# Antibody contacts on an ArnR1-like winged helix-turn-helix domain

The binder covered a surface made of a strand-loop-strand wing, a neighbouring loop and parts of two helices. This surface belonged to an ArnR1-like winged helix-turn-helix domain-containing protein from Nitrososphaerota, and the binder was an antibody Fv.

Target sequence: MKNRSEIEIMAAILNAAVSNWEYKTTIMINAGVSHSQLTRYLMTAVDRKLMEYSEITGLYRTAEPGLIFIKKHEEMCRIFPAISDLPEVSHTNNYVVNESLSE

Starting design: VH: EVKLEESGGGLVQPGRSMKLSCVASGFTFSAAILNWVRQSPEKGLEWIAQIIKTVKKIETYYSDSVKGRFTISRDDSKSSVYLQMKNLRSEDMGIYYCTWTTKKSDNWGQGTSVTVSS VL: DVVMTQTPLSLPVSLGDQASISCRSSQSLVSGDEETNIHWYLQKPGQSPKLLIHRISNRASGVPDRFSGSGSGTDFTLKISRVEAEDLGVYFCSQLSPGSTTFGGGTKLELK

In silico complex, binder last:
């Protein structure tokens, strides 16, 4: 799977600025996102109070609601491990369950 | 809005210690980037120390001229930042400002004077 | 460490003159144009510095539009289109980043 989910991308962006105020480009590099993805996700993160932006310094930091977002994502990943390790063929798991001979 | 008030300056002999305080009034103290900056006729404005609180930890930074001698700290319950200065030297003399950079403003106190005289 | 060099050290003017103050960094400060943390301050006699311009060209709240900032790479400029008496004082440029902040030596704007 080439693409991360929106939740995975947001968590990566938020994780990049939990330990300091960070430049946009530092967040882009550390989260492994394109410039266009970064722009959309940063705007959303600030709008939803997951991150803060300083007009004075041009820096971003993850806010408390963003830390909560990260922790909930980590909990979900422990319960349901990342699907990205699954082969494309096995994505028929919903259909396999429904069309399974064990029905 | 934000107001900053420094205190604790005065006359001190070389080799001695002094602690500066800065009290902020109004608000989301934890979100700001906090600095100490000193001003002297010889060096102009000189950044001294910075403290940043994030959701994970507190980061501190020091100029090379004070590293190992000065310690910046914060007390969020008192909306205060401190500068502990040890082993003071004549080159540490000056007016010390605390600064508070928020999302929309950059605020400076009035300063407190530190005189180092033998 | 980045060294910020201001010129001139003293700038005598008449009221109504255009003034131009230069600031040069020892290293390129580009992380992207939006992310260059070059700021300008005015310190009037007996006062602490006050922010005029942040991130090269953005005027702080309440700063008149006769103040403008520009520059890129290592060279930055503050211009005052028409100097007024309230503009007199010492101007400082600075580079501000987490863990790294430096100031220029100052430029005194004064009447001839």
């Amino acid at each position: 799977m080439k693409n991360r989910s929106e939740i995975e991308i947001m968590a990566a962006i938020l994780n990049a600025a939990v330990s300091n105020w960070e430049y946009k480009t530092t967040i882009m590099i550390n989260a492994g996102v394109s410039h266009s993805q970064l722009t959309r996700y940063l705007m959303t993160a600030v709008d939803r109070k997951l991150m803060e932006y300083s007009e004075i310094t041009g820096l971003y930091r993850t806010a408390e609601p963003g830390l909560i977002f990260i922790k909930k994502h980590e909990e979900m990943c422990r319960i349901f491990p990342a699907i990205s390790d699954l082969p494309e063929v096995s994505h028929t798991n919903n259909y396999v369950v429904n069309e399974s001979l064990s029905e | 809005e934000v107001k900053l008030e420094e205190s604790g300056g005065g006359l001190v002999q070389p080799g001695r210690s002094m602690k500066l305080s800065c009290v902020a009034s109004g608000f989301t103290f934890s979100a700001a980037i906090l600095n100490w900056v000193r001003q002297s006729p010889e060096k102009g404005l000189e950044w001294i120390a910075q403290i940043i609180k994030t959701v994970k930890k507190i980061e501190t930074y020091y100029s090379d001229s004070v590293k190992g001698r000065f310690t910046i700290s914060r007390d969020d319950s008192k909306s205060s930042v401190y500068l502990q200065m040890k082993n003071l030297r004549s080159e540490d003399m000056g007016i010390y400002y605390c600064t508070w950079t928020t999302k929309k403003s950059d605020n400076w106190g009035q300063g407190t004077s530190v005189t180092v005289s033998s | 460490d980045v060294v910020m060099t201001q010129t001139p050290l003293s700038l005598p003017v008449s009221l109504g003159d255009q003034a131009s103050i230069s600031c040069r960094s020892s290293q390129s400060l580009v992380s992207g144009d939006e992310e260059t943390n070059i700021h300008w301050y005015l310190q009037k006699p007996g006062q602490s510095p006050k922010l005029l311009i942040h991130r090269i060209s953005n005027r702080a709240s309440g700063v008149p539009d006769r103040f403008s900032g520009s520059g890129s790479g290592t060279d930055f400029t503050l211009k005052i289109s028409r100097v007024e008496a309230e503009d007199l004082g010492v101007y400082f440029c600075s580079q501000l980043s987490p863990g790294s902040t430096t100031f220029g030596g100052g430029t005194k704007l004064e009447l001839k």

Binder residues carry H: for the heavy chain or L: for the light chain, and target residues have no prefix. Numbering runs sequentially along each chain and follows no antibody scheme. All structures and outcomes here were computed, and none was measured in a laboratory.

## The Val18 loop and the wing tip

The first candidate carried H:K56V, replacing a CDR-H2 lysine that rested against Val18. Predicted binding was weaker, and the starting design stayed. The variant could not be placed reliably, so its contacts offered no explanation.

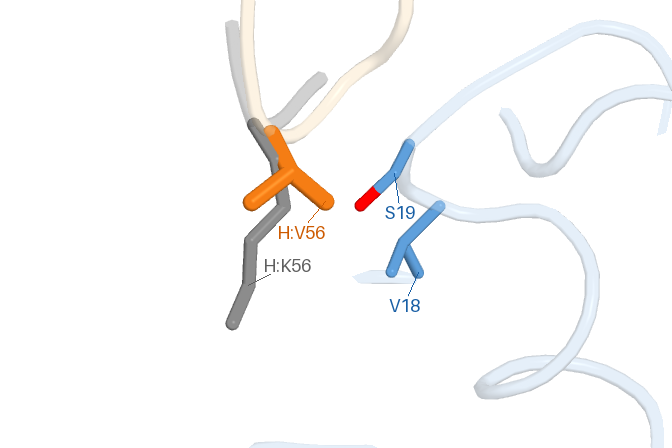
H:K56V is overlaid on the earlier pose near Val18 and Ser19, with the old side chain gray, the new one orange and target residues blue. Each close-up shows one of several predicted models, with close polar atoms joined by dashes; the description keeps to bonds found in a majority of the models.

The next candidate combined H:T101I, H:K103L and L:H54Q. H:Thr101 and L:His54 had both touched Ile56 at the wing tip, while H:Lys103 lay along Glu52 and Tyr53. The lysine's backbone and the histidine each hydrogen-bonded to the Glu55 backbone. The set made predicted binding much weaker and was dropped. No dependable pose emerged, though reshaping three neighbours of the wing may have disturbed its fit.

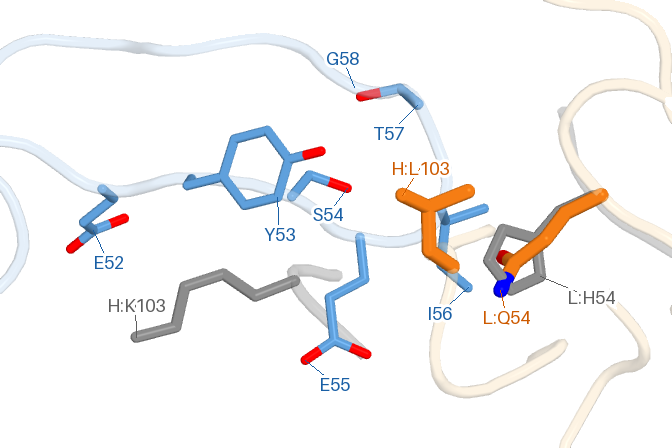
H:K103L and L:H54Q are overlaid on the earlier pose beside Glu52 through Gly58.

H:S105D changed a CDR-H3 serine that only grazed Ile56. This candidate was predicted to bind more weakly and was set aside. Its placement was uncertain, but a carboxylate beside a hydrophobic side chain could be costly to strip of water.

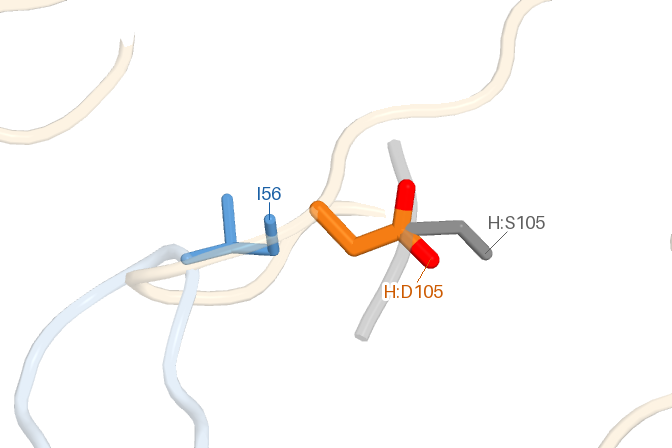
H:S105D is overlaid on the earlier pose next to Ile56.

## The wing strands and Glu64

H:A31Y, H:T101Q and L:N37D came together. H:Ala31 had brushed Trp21, Glu52 and Arg61, H:Thr101 met Ile56, and L:Asn37 hydrogen-bonded to Tyr23 and the Thr57 backbone. Much weaker predicted binding left the starting design in place. The modelled complex was unreliable, and no single swap could be blamed, although aspartate lacks the amide with which asparagine donates hydrogen bonds.

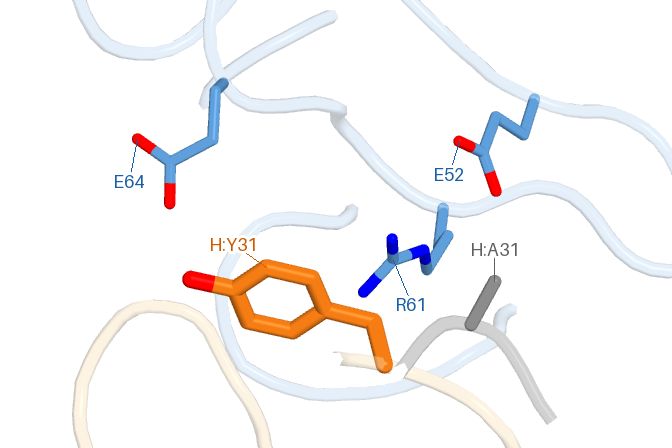
H:A31Y is overlaid on the earlier pose among Glu52, Arg61 and Glu64.

Another candidate joined H:A31Y to H:E59L and H:K103S. Like the alanine, H:Glu59 had made only light contact, in its case with Ser19, whereas H:Lys103 leaned on Glu52 and Tyr53. Predicted binding became much stronger, making this the best design so far.

H:Tyr31 lay against Arg61 and hydrogen-bonded to Glu64 and, through its backbone, to Trp21. H:Leu59 met Asn20. H:Ser103 fitted against Glu52 and Ser54, hydrogen-bonded to Glu52 and preserved the backbone pairing with Glu55. Together these gains probably outweighed the loss of a bond from the H:Lys53 backbone to Arg61, but the credit could not be divided.

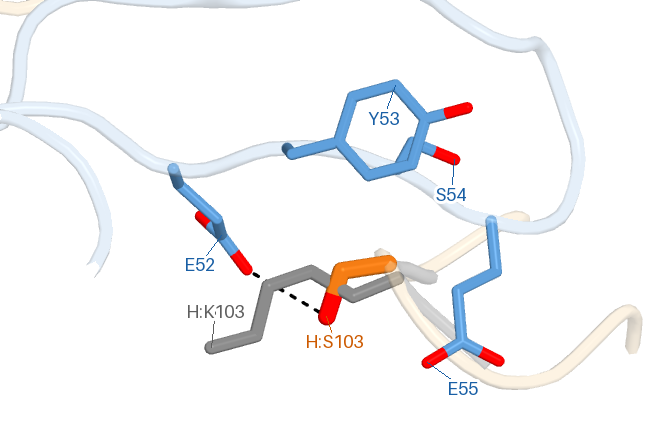
H:K103S is shown alongside Glu52, Tyr53, Ser54 and Glu55.

On that new base, H:L59H, H:S103K and L:L96N altered the leucine on Asn20, the serine bonded to Glu52 and a CDR-L3 leucine skimming Tyr23 and Thr57. The candidate was discarded for far weaker predicted binding. No trustworthy pose was available. Losing the serine's small hydroxyl side chain may have mattered, as may making both leucine positions polar.

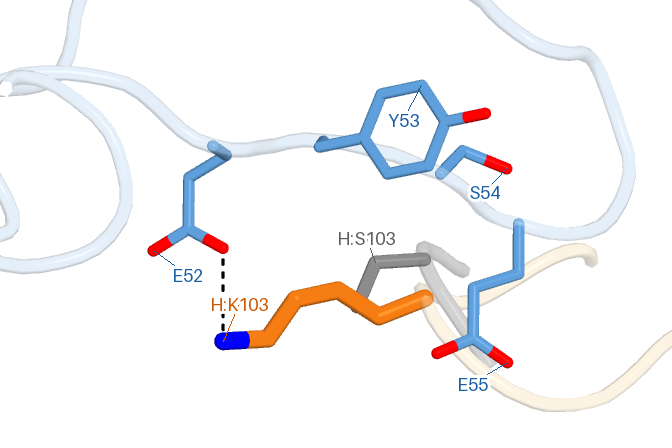
H:S103K appears beside Glu52 through Glu55.

## The wing tip and the flanking helices

L:E34V, L:H39M and L:R55N were tried as a group. The glutamate had scarcely reached Thr25, and the histidine scarcely reached Ile56. L:Arg55 stretched across Ile56, Thr57 and Gly58 and bonded to the Glu55 backbone. Predicted binding was much weaker, so none was kept.

The pose shifted, with L:Met39 against Ile56 and L:Val34 lacking a steady partner. L:Asn55 bonded to the backbones of Glu55 and Ile56 but no longer covered the wing tip, suggesting that hydrogen bonds could not substitute for arginine's long packing surface.

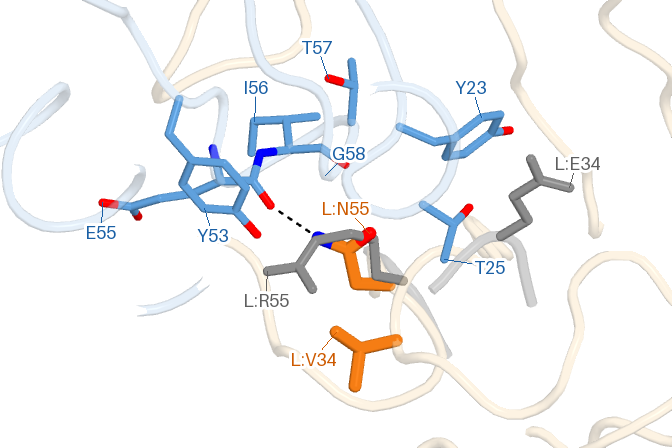
L:R55N and L:E34V are shown with Tyr23, Thr25, Tyr53 and Glu55 through Gly58.

A further candidate carried H:V55F, H:T102D and L:D33E. H:Val55 had nestled among Val18, Ala63, Glu64 and Leu67, the H:Thr102 backbone bonded to Ser54, and L:Asp33 brushed Thr25. Binding was predicted to be far weaker, and the best design so far stood.

H:Phe55 sat along the helix on Leu67 and Lys71, H:Asp102 retained the backbone bond, and L:Glu33 found no lasting contact. H:Tyr31 lost its Trp21 and Glu64 bonds and its packing with Arg61, although new contacts formed with Arg61 and Asn20. The phenyl ring may have been too large for the valine's niche, displacing its neighbours.

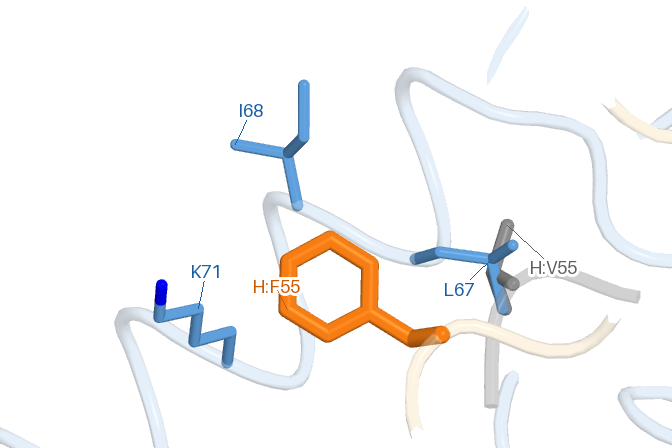
H:V55F is shown near Leu67, Ile68 and Lys71, with the old binder overlaid on the new pose.

## The CDR-L3 and CDR-H2 contacts

L:P98V replaced a proline resting on the target's Leu59. Predicted binding was essentially unchanged, and the proline stayed. The valine only grazed Asn20, Trp21 and Leu59, while L:Glu35 gained hydrogen bonds to Thr25, perhaps offsetting the looser packing.

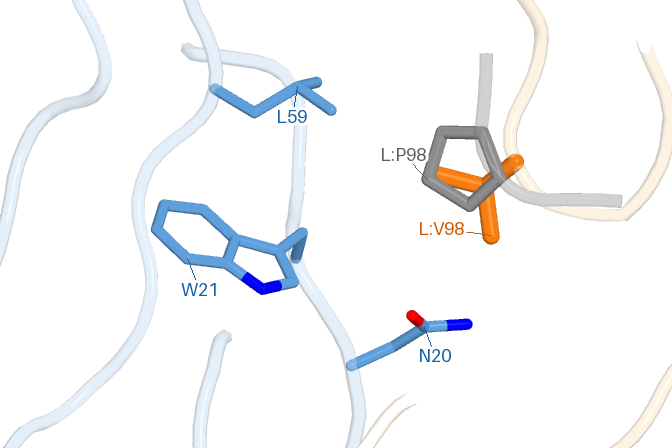
L:P98V is drawn with the target's Asn20, Trp21 and Leu59.

L:L96F exchanged the leucine that lightly touched Tyr23 and Thr57. With stronger predicted binding, this candidate became the best design so far. L:Phe96 packed against Thr57, although the backbone bonds from H:Tyr31 to Trp21 and from H:Thr102 to Ser54 disappeared. The larger ring probably filled space beside the wing that leucine had left open.

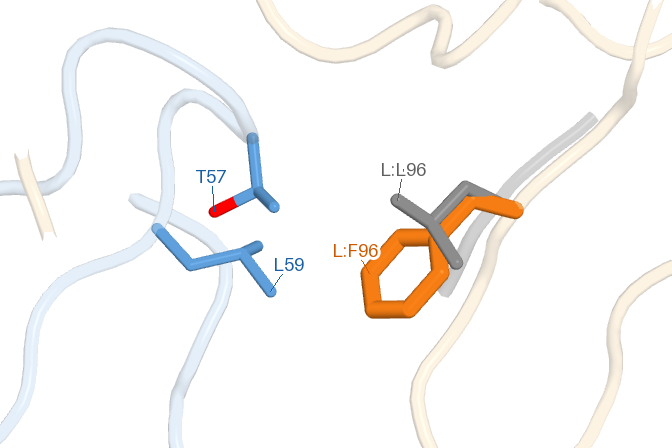
L:L96F is drawn beside the target's Thr57 and Leu59.

H:K56V was then tried in this background, where the lysine both touched Val18 and shared a backbone hydrogen bond with it. The swap left predicted binding about the same and was not adopted. H:Val56 contacted Val18, Ser19 and Leu67, apparently trading the bond for broader packing. The contrast with the first candidate suggested that its effect depended on the surrounding residues.

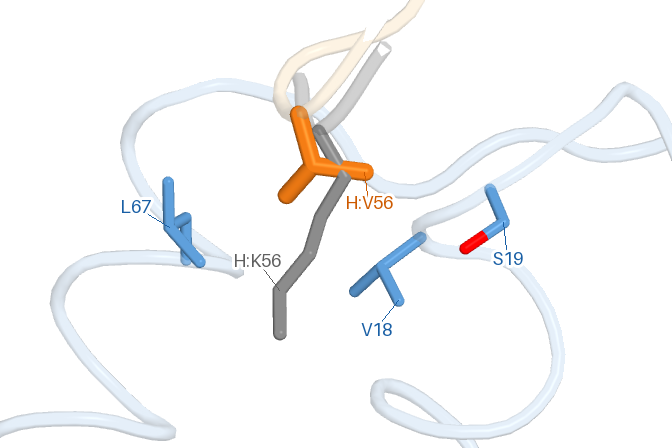
H:K56V is shown among Val18, Ser19 and Leu67.

## Ile56 and the interface rim

H:Y31E, L:E34Y and L:R55N formed the next candidate. H:Tyr31 had engaged Arg61 and Glu64, L:Glu34 had no steady partner, and L:Arg55 covered the wing tip, now also bonding to Tyr53. Predicted binding came out much weaker, and the swaps were dropped.

H:Glu31 still touched Arg61 but lacked the Glu64 bond, and L:Tyr34 added no stable contact. L:Asn55 again made backbone bonds without packing. H:Ser103 lost its hold on Glu52 and Ser54, though H:Thr102 regained its Ser54 bond. Reduced coverage of the wing and a new negative charge near Glu64 were both plausible causes.

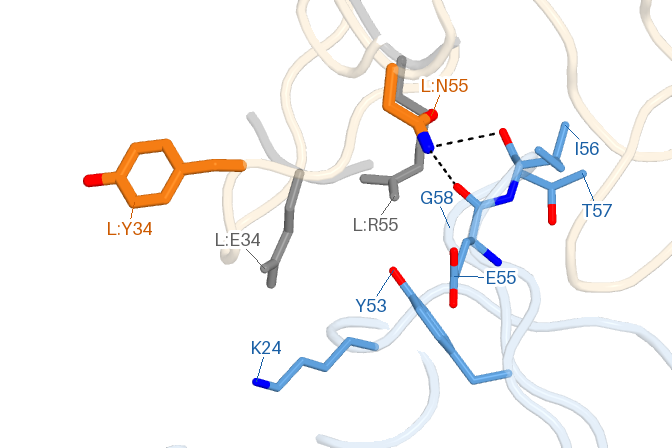
L:R55N and L:E34Y appear with Lys24, Tyr53 and Glu55 through Gly58.

H:L59D, H:S105K and L:R55G replaced the leucine on Asn20, the serine grazing Ile56 and the arginine spanning Ile56 through Gly58. The result was far weaker predicted binding, and nothing was carried forward. The pose was unresolved, but glycine, having no side chain, presumably could not supply the arginine's packing.

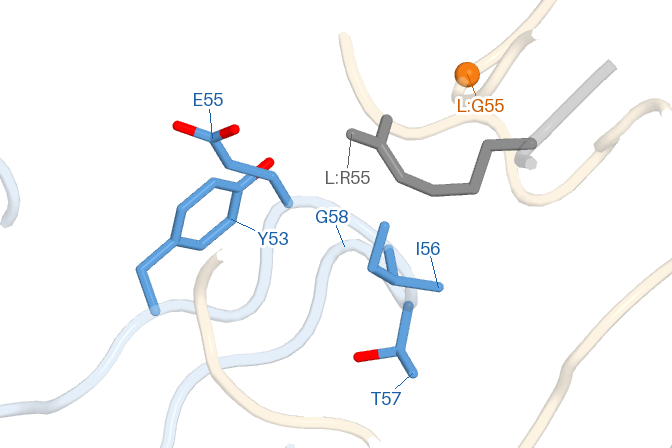
L:R55G is shown beside Tyr53 and Glu55 through Gly58.

H:K56V, H:D106E and L:P98V changed the lysine on Val18, an aspartate just reaching Ile56 and the proline on the target's Leu59. Predicted binding was stronger, and all three swaps entered the best design so far.

H:Val56 met Val18, Ser19 and Leu67, while H:Glu106 and L:Val98 made only glancing contacts. Elsewhere H:Ile52 settled on Trp21 and L:Val30 on Tyr23, as H:Thr54 left Asn20 and H:Val55 left Val18. Better packing on those two aromatic rings may explain the gain. Neither valine swap had helped alone, and H:D106E was never isolated, so it could have acted by itself or with them.

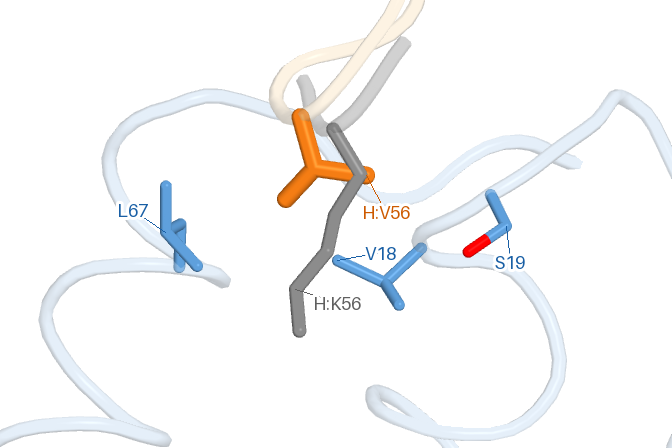
H:K56V appears next to Val18, Ser19 and Leu67.

From there, H:S105Y, L:R55N and L:V98D altered the serine near Ile56, the arginine across the wing tip and the valine brushing Asn20, Trp21 and Leu59. This candidate had much weaker predicted binding and was rejected. Its contacts could not be assigned with confidence, although the outcome matched those of the other candidates lacking L:Arg55.

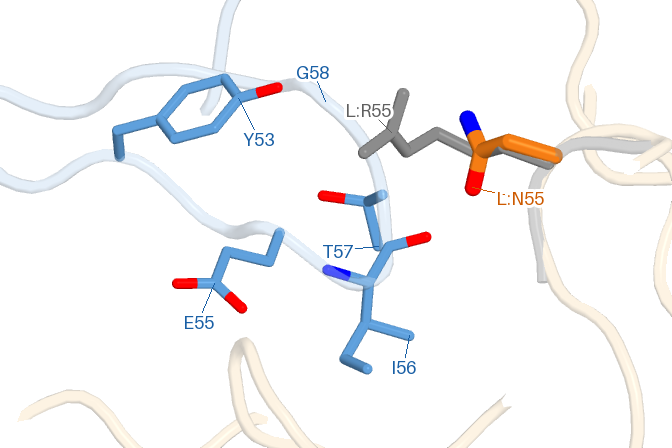
L:R55N is overlaid on the earlier pose beside Tyr53 and Glu55 through Gly58.

## The whole interface

The best design overall carried H:A31Y, H:K56V, H:E59L, H:K103S, H:D106E, L:L96F and L:P98V. Its interface was modelled with confidence, and its predicted binding was much stronger than that of the starting design.

Final design: VH: EVKLEESGGGLVQPGRSMKLSCVASGFTFSYAILNWVRQSPEKGLEWIAQIIKTVVKILTYYSDSVKGRFTISRDDSKSSVYLQMKNLRSEDMGIYYCTWTTSKSENWGQGTSVTVSS VL: DVVMTQTPLSLPVSLGDQASISCRSSQSLVSGDEETNIHWYLQKPGQSPKLLIHRISNRASGVPDRFSGSGSGTDFTLKISRVEAEDLGVYFCSQFSVGSTTFGGGTKLELK

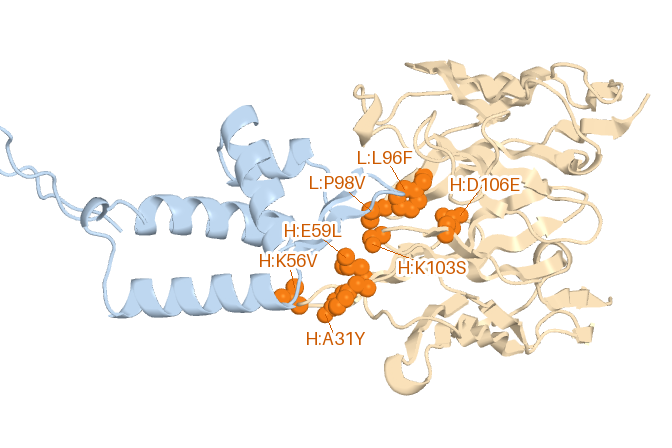
The whole final complex is shown with the target pale blue, the binder pale orange and side chains that differ from the start as orange spheres.

The predictions favored enclosing the wing tip while hydrogen-bonding to its backbone. Long L:Arg55 spanned Ile56 through Gly58, H:Thr101 and L:His54 flanked Ile56, and L:Asn37 and aromatic L:Phe96 met Thr57. That phenylalanine was the only swap to help when tried alone.

Around the tip, the favored combination placed a small hydroxyl side chain, H:Ser103, at Glu52 and a hydrogen-bonding ring, H:Tyr31, at Arg61 and Glu64. Aliphatic side chains covered much of the remainder: H:Val55 and H:Val56 at Leu67, H:Ile33 and H:Ile52 at Trp21, and H:Leu59 at Asn20.

The predictions disfavored aspartate in place of H:Ser105. They also argued against shortening L:Arg55, enlarging H:Val55 to a ring, or disturbing H:Thr101, L:Asn37 and L:His54, although those warnings came only from swaps made in groups.